Mutations in a minibinder against papillomavirus protein E6

Target, Protein E6 from Papillomaviridae: MELPLRFPKTIAEYARTLAIAFDAAVVRCKFCFNALNYLDLSNFDAKHLQLIWRDLRVFGVCGSCLKDSAKFEITHYYSHSELPVELHRQGKLVKLKVRCVLCYRILSYAEKLQLIAEQRLVHYVRNSWRALCKFCKQK
Starting minibinder, the first parent sequence: QEELRKLASARLFSPSFIKFLEKYDDALDALIEDGSKEDWEKFMSDFLEDYIKGGGVPNPEVRIVFNEFMRLLNELEEEEEYDEEDEEDQ

Modelled complex:
């Protein structure tokens, strides 16, 4: 098998490159080194995360380590908070990526409008915006 | 500016409108990631049709959201022109 011109960035792309089923992909977490289970594989791509390549070895992040990383980031890399209407004033709210402060899921456009409606702050953490998603807010 | 502040204070985005918009979460995610101009045009047509059939009226909340979609479509057209001009001869 010839190496691709560019390494796969998603698990779906990785599995396709190897001509295997998505659930047959073996990707290890870069933090705990355990193999990602099916839910981890699915959530990784759903959250628009990118695979990390080290010396032809592939790494992702499992759900529990991702949650720990999200908590670590807000604890250590918090910069400031803003009202989301100020970000909307810049005219790019639809495209603006906001990740959940707890589970790292990308907030939908409707969720971002909900932040405006409820006047909830967004937090600038490690060069990106964070807020609670609808699932973590509900608990 | 002050207009956006007033809109936020008035709670412009009603719960029912936000719930309507949630129907399109997956479609919007896909469009933002890989949507073509044709995909966006079809989506915007379907979105407006669905809103009107549901009894929606042309109020500020739907106008603001539709204008944001139009802004993204215009940016996509500009990116296509930029990419063609910057295509490398090297």
């Amino acid at each position: 098998m010839e190496l691709p011109l560019r390494f796969p960035k998603t698990i779906a792309e990785y599995a396709r490159t190897l001509a295997i089923a998505f659930d047959a992909a073996v990707v290890r977490c870069k933090f705990c080194f355990n193999a990602l289970n099916y839910l981890d594989l699915s959530n990784f791509d759903a959250k628009h995360l990118q695979l990390i390549w080290r010396d032809l070895r592939v790494f992702g992040v499992c759900g529990s380590c991702l949650k720990d990383s999200a908590k670590f980031e807000i604890t250590h890399y918090y910069s400031h908070s803003e009202l989301p209407v100020e970000l909307h004033r810049q005219g790019k709210l639809v495209k603006l990526k906001v990740r959940c402060v707890l589970c790292y899921r990308i907030l939908s456009y409707a969720e971002k409008l909900q932040l405006i409606a409820e006047q909830r702050l967004v937090h600038y953490v490690r060069n990106s915006w964070r807020a609670l998603c609808k699932f973590c807010k509900q608990k | 500016q002050e207009e956006l502040r007033k809109l936020a204070s008035a709670r412009l985005f009603s719960p029912s409108f936000i719930k309507f918009l949630e129907k399109y979460d997956d479609a919007l995610d896909a469009l933002i990631e890989d949507g073509s101009k044709e995909d966006w045009e079809k989506f915007m047509s379907d979105f407006l049709e669905d809103y009107i059939k549901g009894g929606g009226v042309p109020n500020p909340e739907v106008r603001i959201v539709f204008n944001e979609f139009m802004r993204l479509l215009n940016e996509l057209e500009e990116e296509e022109e930029y990419d063609e001009e910057d295509e490398e001869d090297q």

Every structure and every ranking below is computed, and no experiment has confirmed any of them.

1. What happens when two acidic residues are replaced together, Glu33His on helix 2 and Glu68Ile on helix 4? In the parent sequence, binder Glu33 packs against target His48. Binder Glu68 hydrogen-bonds to target His88 and Tyr109 and also packs against Val94 and Tyr109.
Result: This design ranks far worse, so the parent sequence stays as it was. The model places neither new side chain reliably, so no new contacts can be read. Ile cannot form the side-chain hydrogen bonds that Glu68 made, which may contribute, but the two mutations are not separated here.

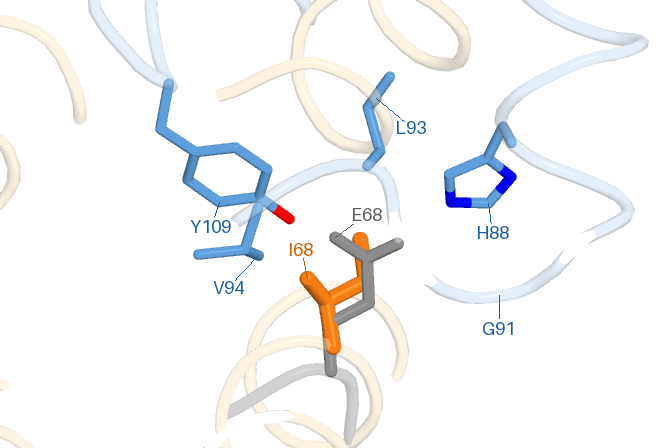
Close-up of Glu68Ile laid onto the earlier design's pose, with the old side chain gray, the new one orange and target residues His88, Gly91, Leu93, Val94 and Tyr109 blue. These views use one predicted model apiece and draw its polar contacts as dashes; the text goes by what most predictions agree on, which may be fewer bonds.

2. Can helix 2 take Leu28Ile together with Glu33Lys? Binder Leu28 packs on target Tyr109, and binder Glu33 lies against target His48.
Result: The ranking is about the same, and the parent sequence is kept. Ile28 still packs on Tyr109, while Lys33 has no lasting contact with the target. Leu and Ile are both greasy and similar in size, which probably explains why the Tyr109 contact survives.

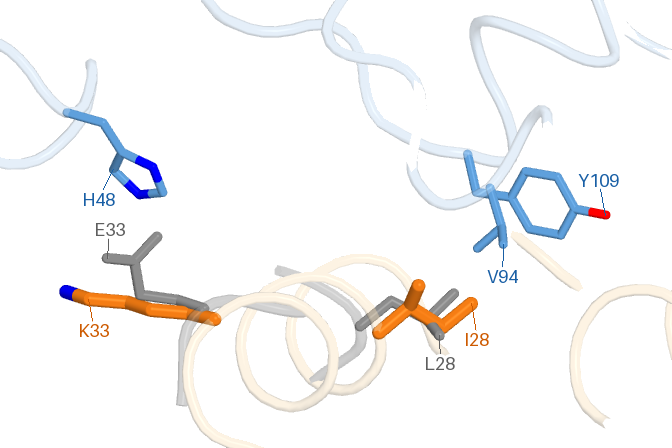
Close-up of Leu28Ile and Glu33Lys, with target residues His48, Val94 and Tyr109.

3. What do two changes of side-chain size do, Ala8Leu on helix 1 and Phe17Val on helix 2? Binder Ala8 has no steady contact with the target, and binder Phe17 only grazes target Leu113.
Result: Far worse is where this design ranks, and the parent sequence does not change. Neither new residue is positioned with confidence. The original contacts are too slight to explain so large a drop, and the pair cannot be divided into separate effects.

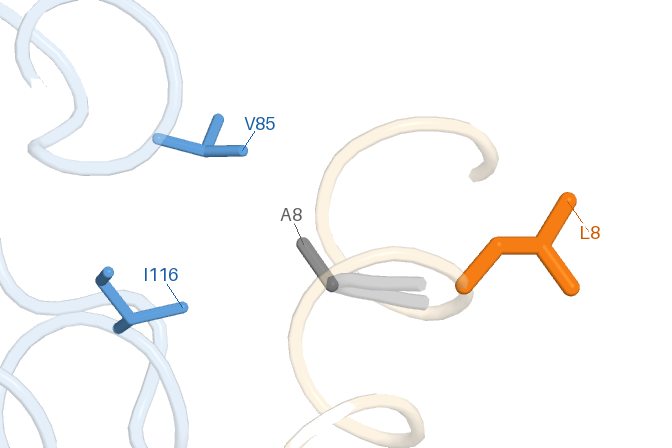
Close-up of Ala8Leu laid onto the earlier design's pose, with target residues Val85 and Ile116.

4. Does an aromatic residue near the start of helix 1 matter? The mutation is Leu4Tyr, and binder Leu4 makes no steady contact with the target.
Result: The design ranks about the same, and the parent sequence carries on. Tyr4 makes no steady contact either. With nothing touching the target before or after, a small effect is unsurprising.

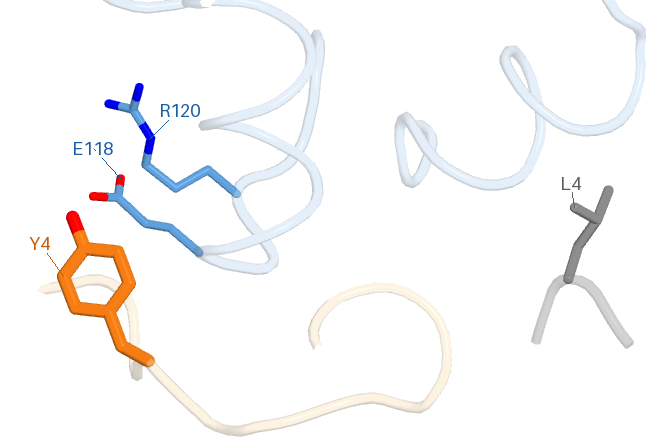
Close-up of Leu4Tyr, with the old binder laid onto the new pose and target residues Glu118 and Arg120.

5. Does Asp25 on helix 2 need its charge? Asp25Gln replaces it with a longer, neutral side chain. Binder Asp25 hydrogen-bonds to and packs on target Ser108, and forms a salt bridge with target Lys134.
Result: It ranks far worse, leaving the parent sequence in place. Gln25 still packs on Ser108 but loses the hydrogen bond and the salt bridge. The binder also shifts, and Glu33 comes away from His48. Losing a negative charge beside Lys134 is a likely part of the cost.

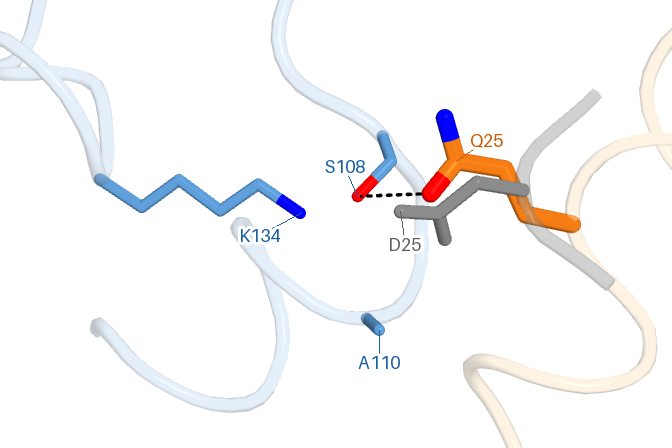
Close-up of Asp25Gln, with target residues Ser108, Ala110 and Lys134.

6. How does helix 4 respond to two swaps between greasy residues, Ile64Val and Leu72Met? Binder Ile64 only skims target His88, while binder Leu72 packs on target Val94 and Lys95.
Result: The design ranks better, and both mutations pass into the parent sequence. Val64 and Met72 keep the contacts of the residues they replace, although Phe69 no longer packs on Val94. The contacts do not explain the gain, nor show which mutation brings it.

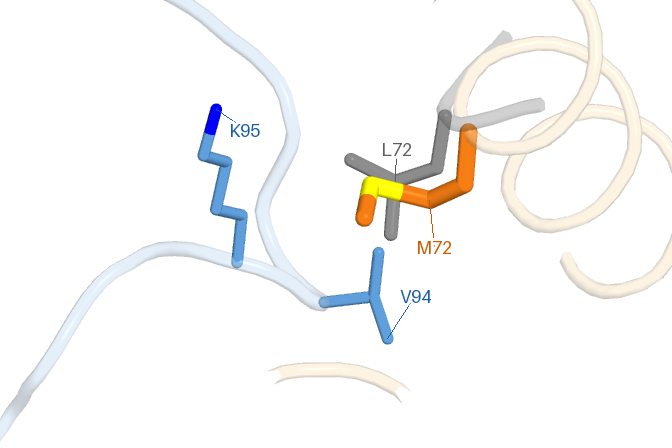
Close-up of Leu72Met, with target residues Val94 and Lys95.

7. If position 25 keeps its negative charge but gains length, what follows? The mutation is Asp25Glu. In the parent sequence, binder Asp25 still has its hydrogen bond and packing to target Ser108 and its salt bridge to Lys134.
Result: Glu25 ranks far worse, and the parent sequence is retained. The new residue has no steady contact with the target. The pose moves, and contacts from Ile18 to Gln114, Leu21 to Leu113 and Glu33 to His48 disappear. Charge alone seems insufficient here; the extra length probably fits poorly.

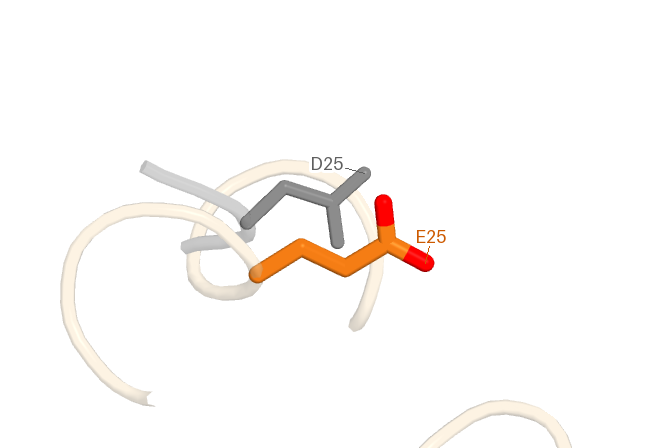
Close-up of Asp25Glu, with the old binder laid onto the new pose and no target residue near enough to draw.

8. What does Glu2Met do at the beginning of helix 1? Binder Glu2 makes only a marginal contact with target Arg89.
Result: Despite that modest starting point, the design ranks far worse, and the parent sequence stands. Met2 has no steady target contact, and the binder settles in a different pose. A negative charge near Arg89 is lost, but such a weak contact does not account for the size of the drop.

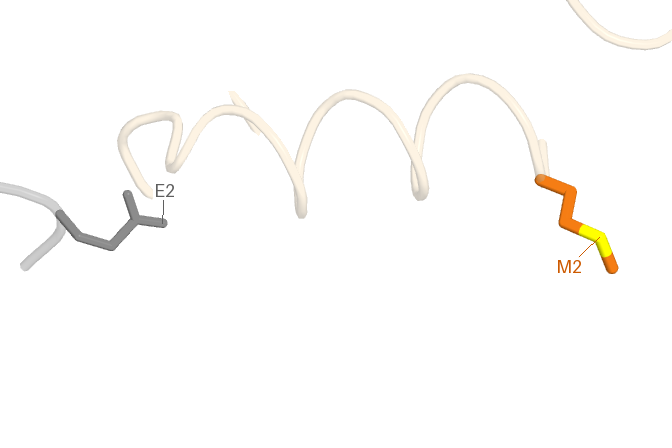
Close-up of Glu2Met, with the old binder laid onto the new pose and no target residue near enough to draw.

9. Is the positive charge of Arg71 on helix 4 needed? Arg71Val removes it and shortens the side chain. Binder Arg71 packs on target Lys92.
Result: There is no clear change in rank, and the parent sequence remains. Val71 also packs on Lys92, and Glu68 gains packing on Val94. This contact apparently does not depend on a charge at position 71, which would in any case sit near another positive residue.

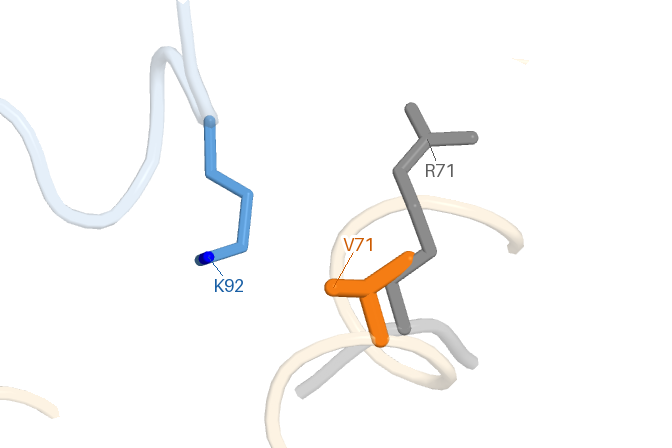
Close-up of Arg71Val, with target residue Lys92.

10. What if Leu21Ile on helix 2 is paired with Glu75Met on helix 4? Binder Leu21 packs on target Tyr109, Ala110 and Leu113. Binder Glu75 packs on target Lys92 and forms salt bridges with Lys92 and Lys95.
Result: The pair ranks about the same, so the parent sequence is not replaced. Ile21 keeps Ala110 and Leu113 but not Tyr109, and Met75 packs on Lys95 without a salt bridge. Elsewhere, Asp25 gains a hydrogen bond to the backbone of Ala110, and Arg71 packs on Gly91. These gains may offset the losses.

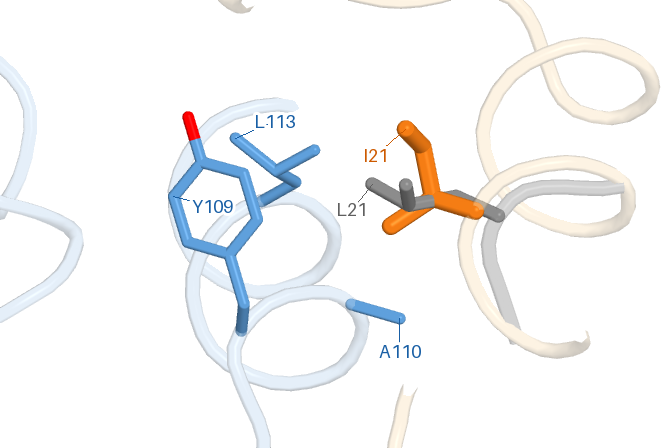
Close-up of Leu21Ile, with target residues Tyr109, Ala110 and Leu113.

11. Can a polar side chain find a partner at position 15 of helix 2? The mutation is Pro15Gln, and binder Pro15 has no steady contact with the target.
Result: This one ranks better and becomes the parent sequence. Gln15 hydrogen-bonds to target Gln114, while Glu68 gains packing on Lys92 and Glu75 on Lys95. A polar side chain that can hydrogen-bond where Pro's could not is a likely contributor.

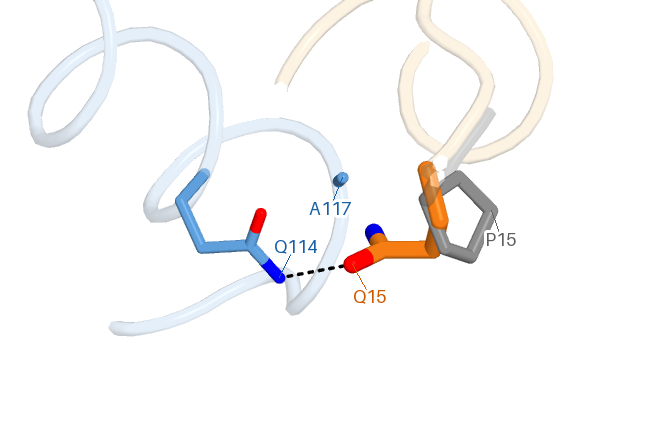
Close-up of Pro15Gln, with target residues Gln114 and Ala117.

12. How do Leu4Tyr and Asp25Gln behave together in the new parent sequence? Binder Leu4 touches nothing steadily. Binder Asp25 hydrogen-bonds to and packs on target Ser108, with no salt bridge to Lys134 now seen.
Result: The combination ranks worse, and the parent sequence holds. Tyr4 still lacks steady contact. Gln25 packs on Ser108 and hydrogen-bonds to the backbone of Tyr109, and Met72 gains Lys92. However, Asp29 loses its hydrogen bond to His48, and Glu68 loses both its hydrogen bond to and its packing on Tyr109. Gln's new hydrogen bond apparently does not make up for these losses.

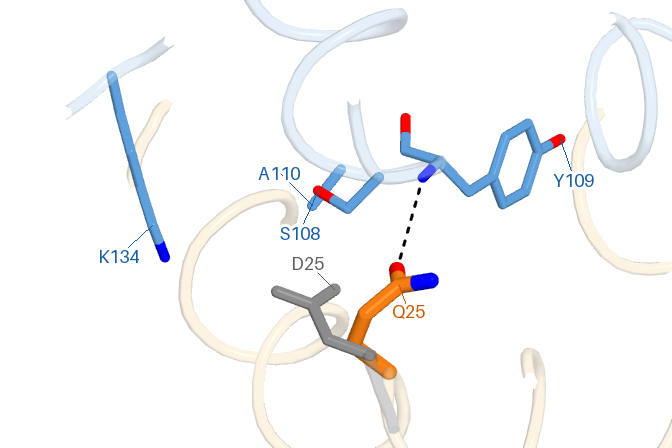
Close-up of Asp25Gln, with target residues Ser108, Tyr109, Ala110 and Lys134.

13. And Leu4Tyr on its own in this parent sequence? Binder Leu4 on helix 1 again starts without steady target contact.
Result: Its rank is about the same, and the parent sequence is unchanged. Tyr4 gains no steady contact, and the only listed difference is that Glu75 stops packing on Lys95. Position 4 probably lies too far from the target for its side chain to matter much.

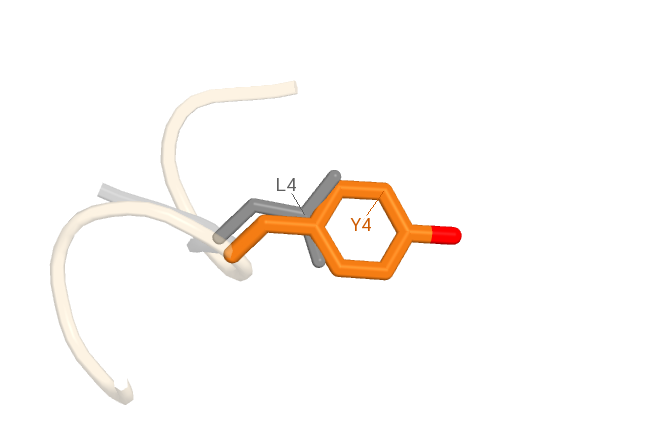
Close-up of Leu4Tyr, with no target residue near enough to draw.

14. What does Asp25Gln do alone in the same parent sequence? Binder Asp25 hydrogen-bonds to target Ser108 and packs on it.
Result: Again the design ranks far worse, and the parent sequence stays. Gln25 cannot be placed with confidence, so its contacts are unknown. Since Gln is both neutral and longer than Asp, either difference could contribute.

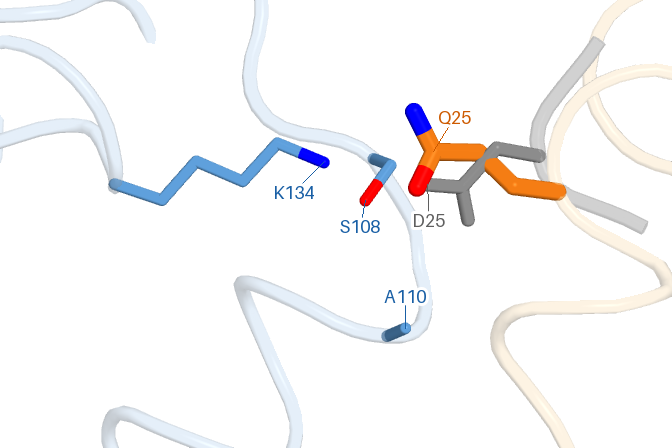
Close-up of Asp25Gln, with target residues Ser108, Ala110 and Lys134.

15. How much greasy bulk does position 21 of helix 2 need? Leu21Val trims it. Binder Leu21 packs on target Tyr109, Ala110 and Leu113.
Result: The two sequences rank about the same, so the parent sequence goes forward. Val21 keeps all three contacts. Glu22 gains a salt bridge with Lys134, and Asp25 a hydrogen bond to the backbone of Ala110. A smaller greasy side chain seems to be enough here.

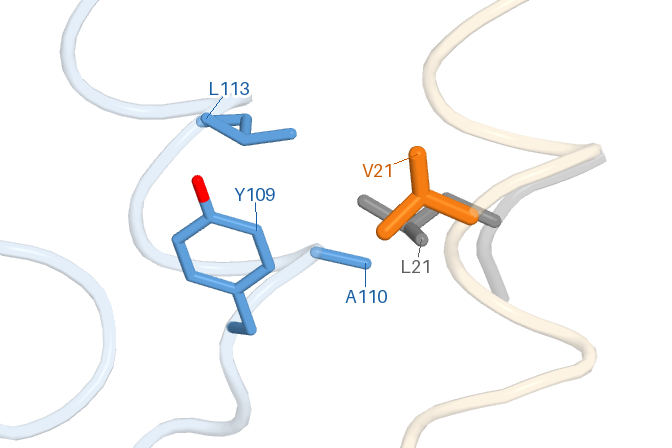
Close-up of Leu21Val, with target residues Tyr109, Ala110 and Leu113.

16. Can Glu68 on helix 4 be shortened while staying acidic? The mutation is Glu68Asp. Binder Glu68 packs on target Gly91, Lys92, Leu93, Val94 and Tyr109, and hydrogen-bonds to Tyr109 and to the backbone of Leu93 and Val94.
Result: Rank barely moves, and the parent sequence is kept. Asp68 hydrogen-bonds to His88 and Tyr109 and packs on His88, Val94 and Tyr109. Ala10 gains Ala117, while Ile18 loses Leu113, Glu22 loses Ala110 and Asp29 loses its hydrogen bond to His48. The retained acid group probably preserves enough of the polar contact.

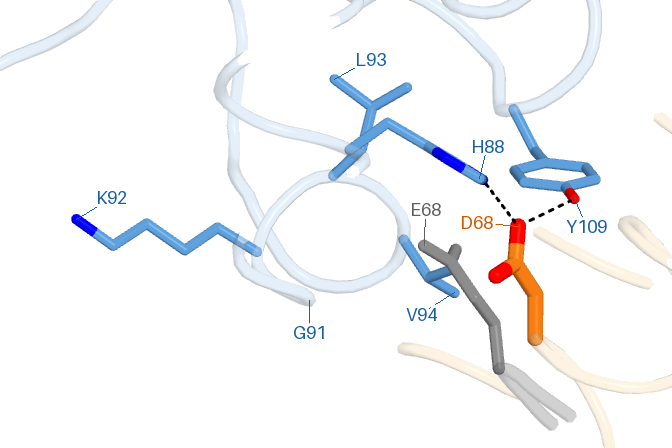
Close-up of Glu68Asp, with target residues His88, Gly91, Lys92, Leu93, Val94 and Tyr109.

The best-ranked sequence is the design with Pro15Gln, which also carries Ile64Val and Leu72Met. It ranks better than the starting minibinder.
Final minibinder: QEELRKLASARLFSQSFIKFLEKYDDALDALIEDGSKEDWEKFMSDFLEDYIKGGGVPNPEVRVVFNEFMRMLNELEEEEEYDEEDEEDQ

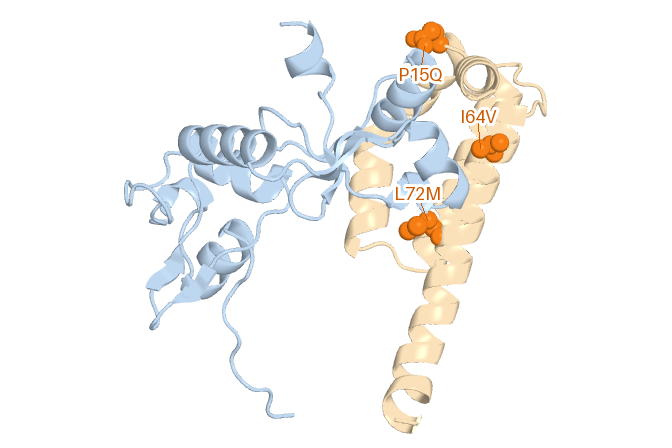
The whole final complex, with the target pale blue, the binder pale orange and the side chains that differ from the start shown as orange spheres.

What does this target want from a binder? The predictions favor a greasy face on helices 2 and 4. Binder Ile18, Leu21, Leu28, Ile32, Val65, Phe69 and Met72, with Phe13 just before helix 2, cover target Val94, Tyr109, Ala110, Leu113 and Ile116. Exact shape looks flexible at position 21, where Val serves about as well as Leu.

Polar positions differ in how strict they are. Position 25 favors Asp, facing Ser108: Gln ranks worse in every design that includes it, and Glu also fails to hold the contact. Position 68 accepts Glu or Asp near Tyr109. Ile there is best avoided, though it was tested only alongside Glu33His. Gln suits position 15, opposite Gln114. Glu75 can pair with Lys95, but losing that charge, together with Leu21Ile, costs little.

The predictions also favor keeping Glu2, for reasons the contacts do not show, and avoiding Ala8Leu combined with Phe17Val. Position 4 appears free to vary between Leu and Tyr.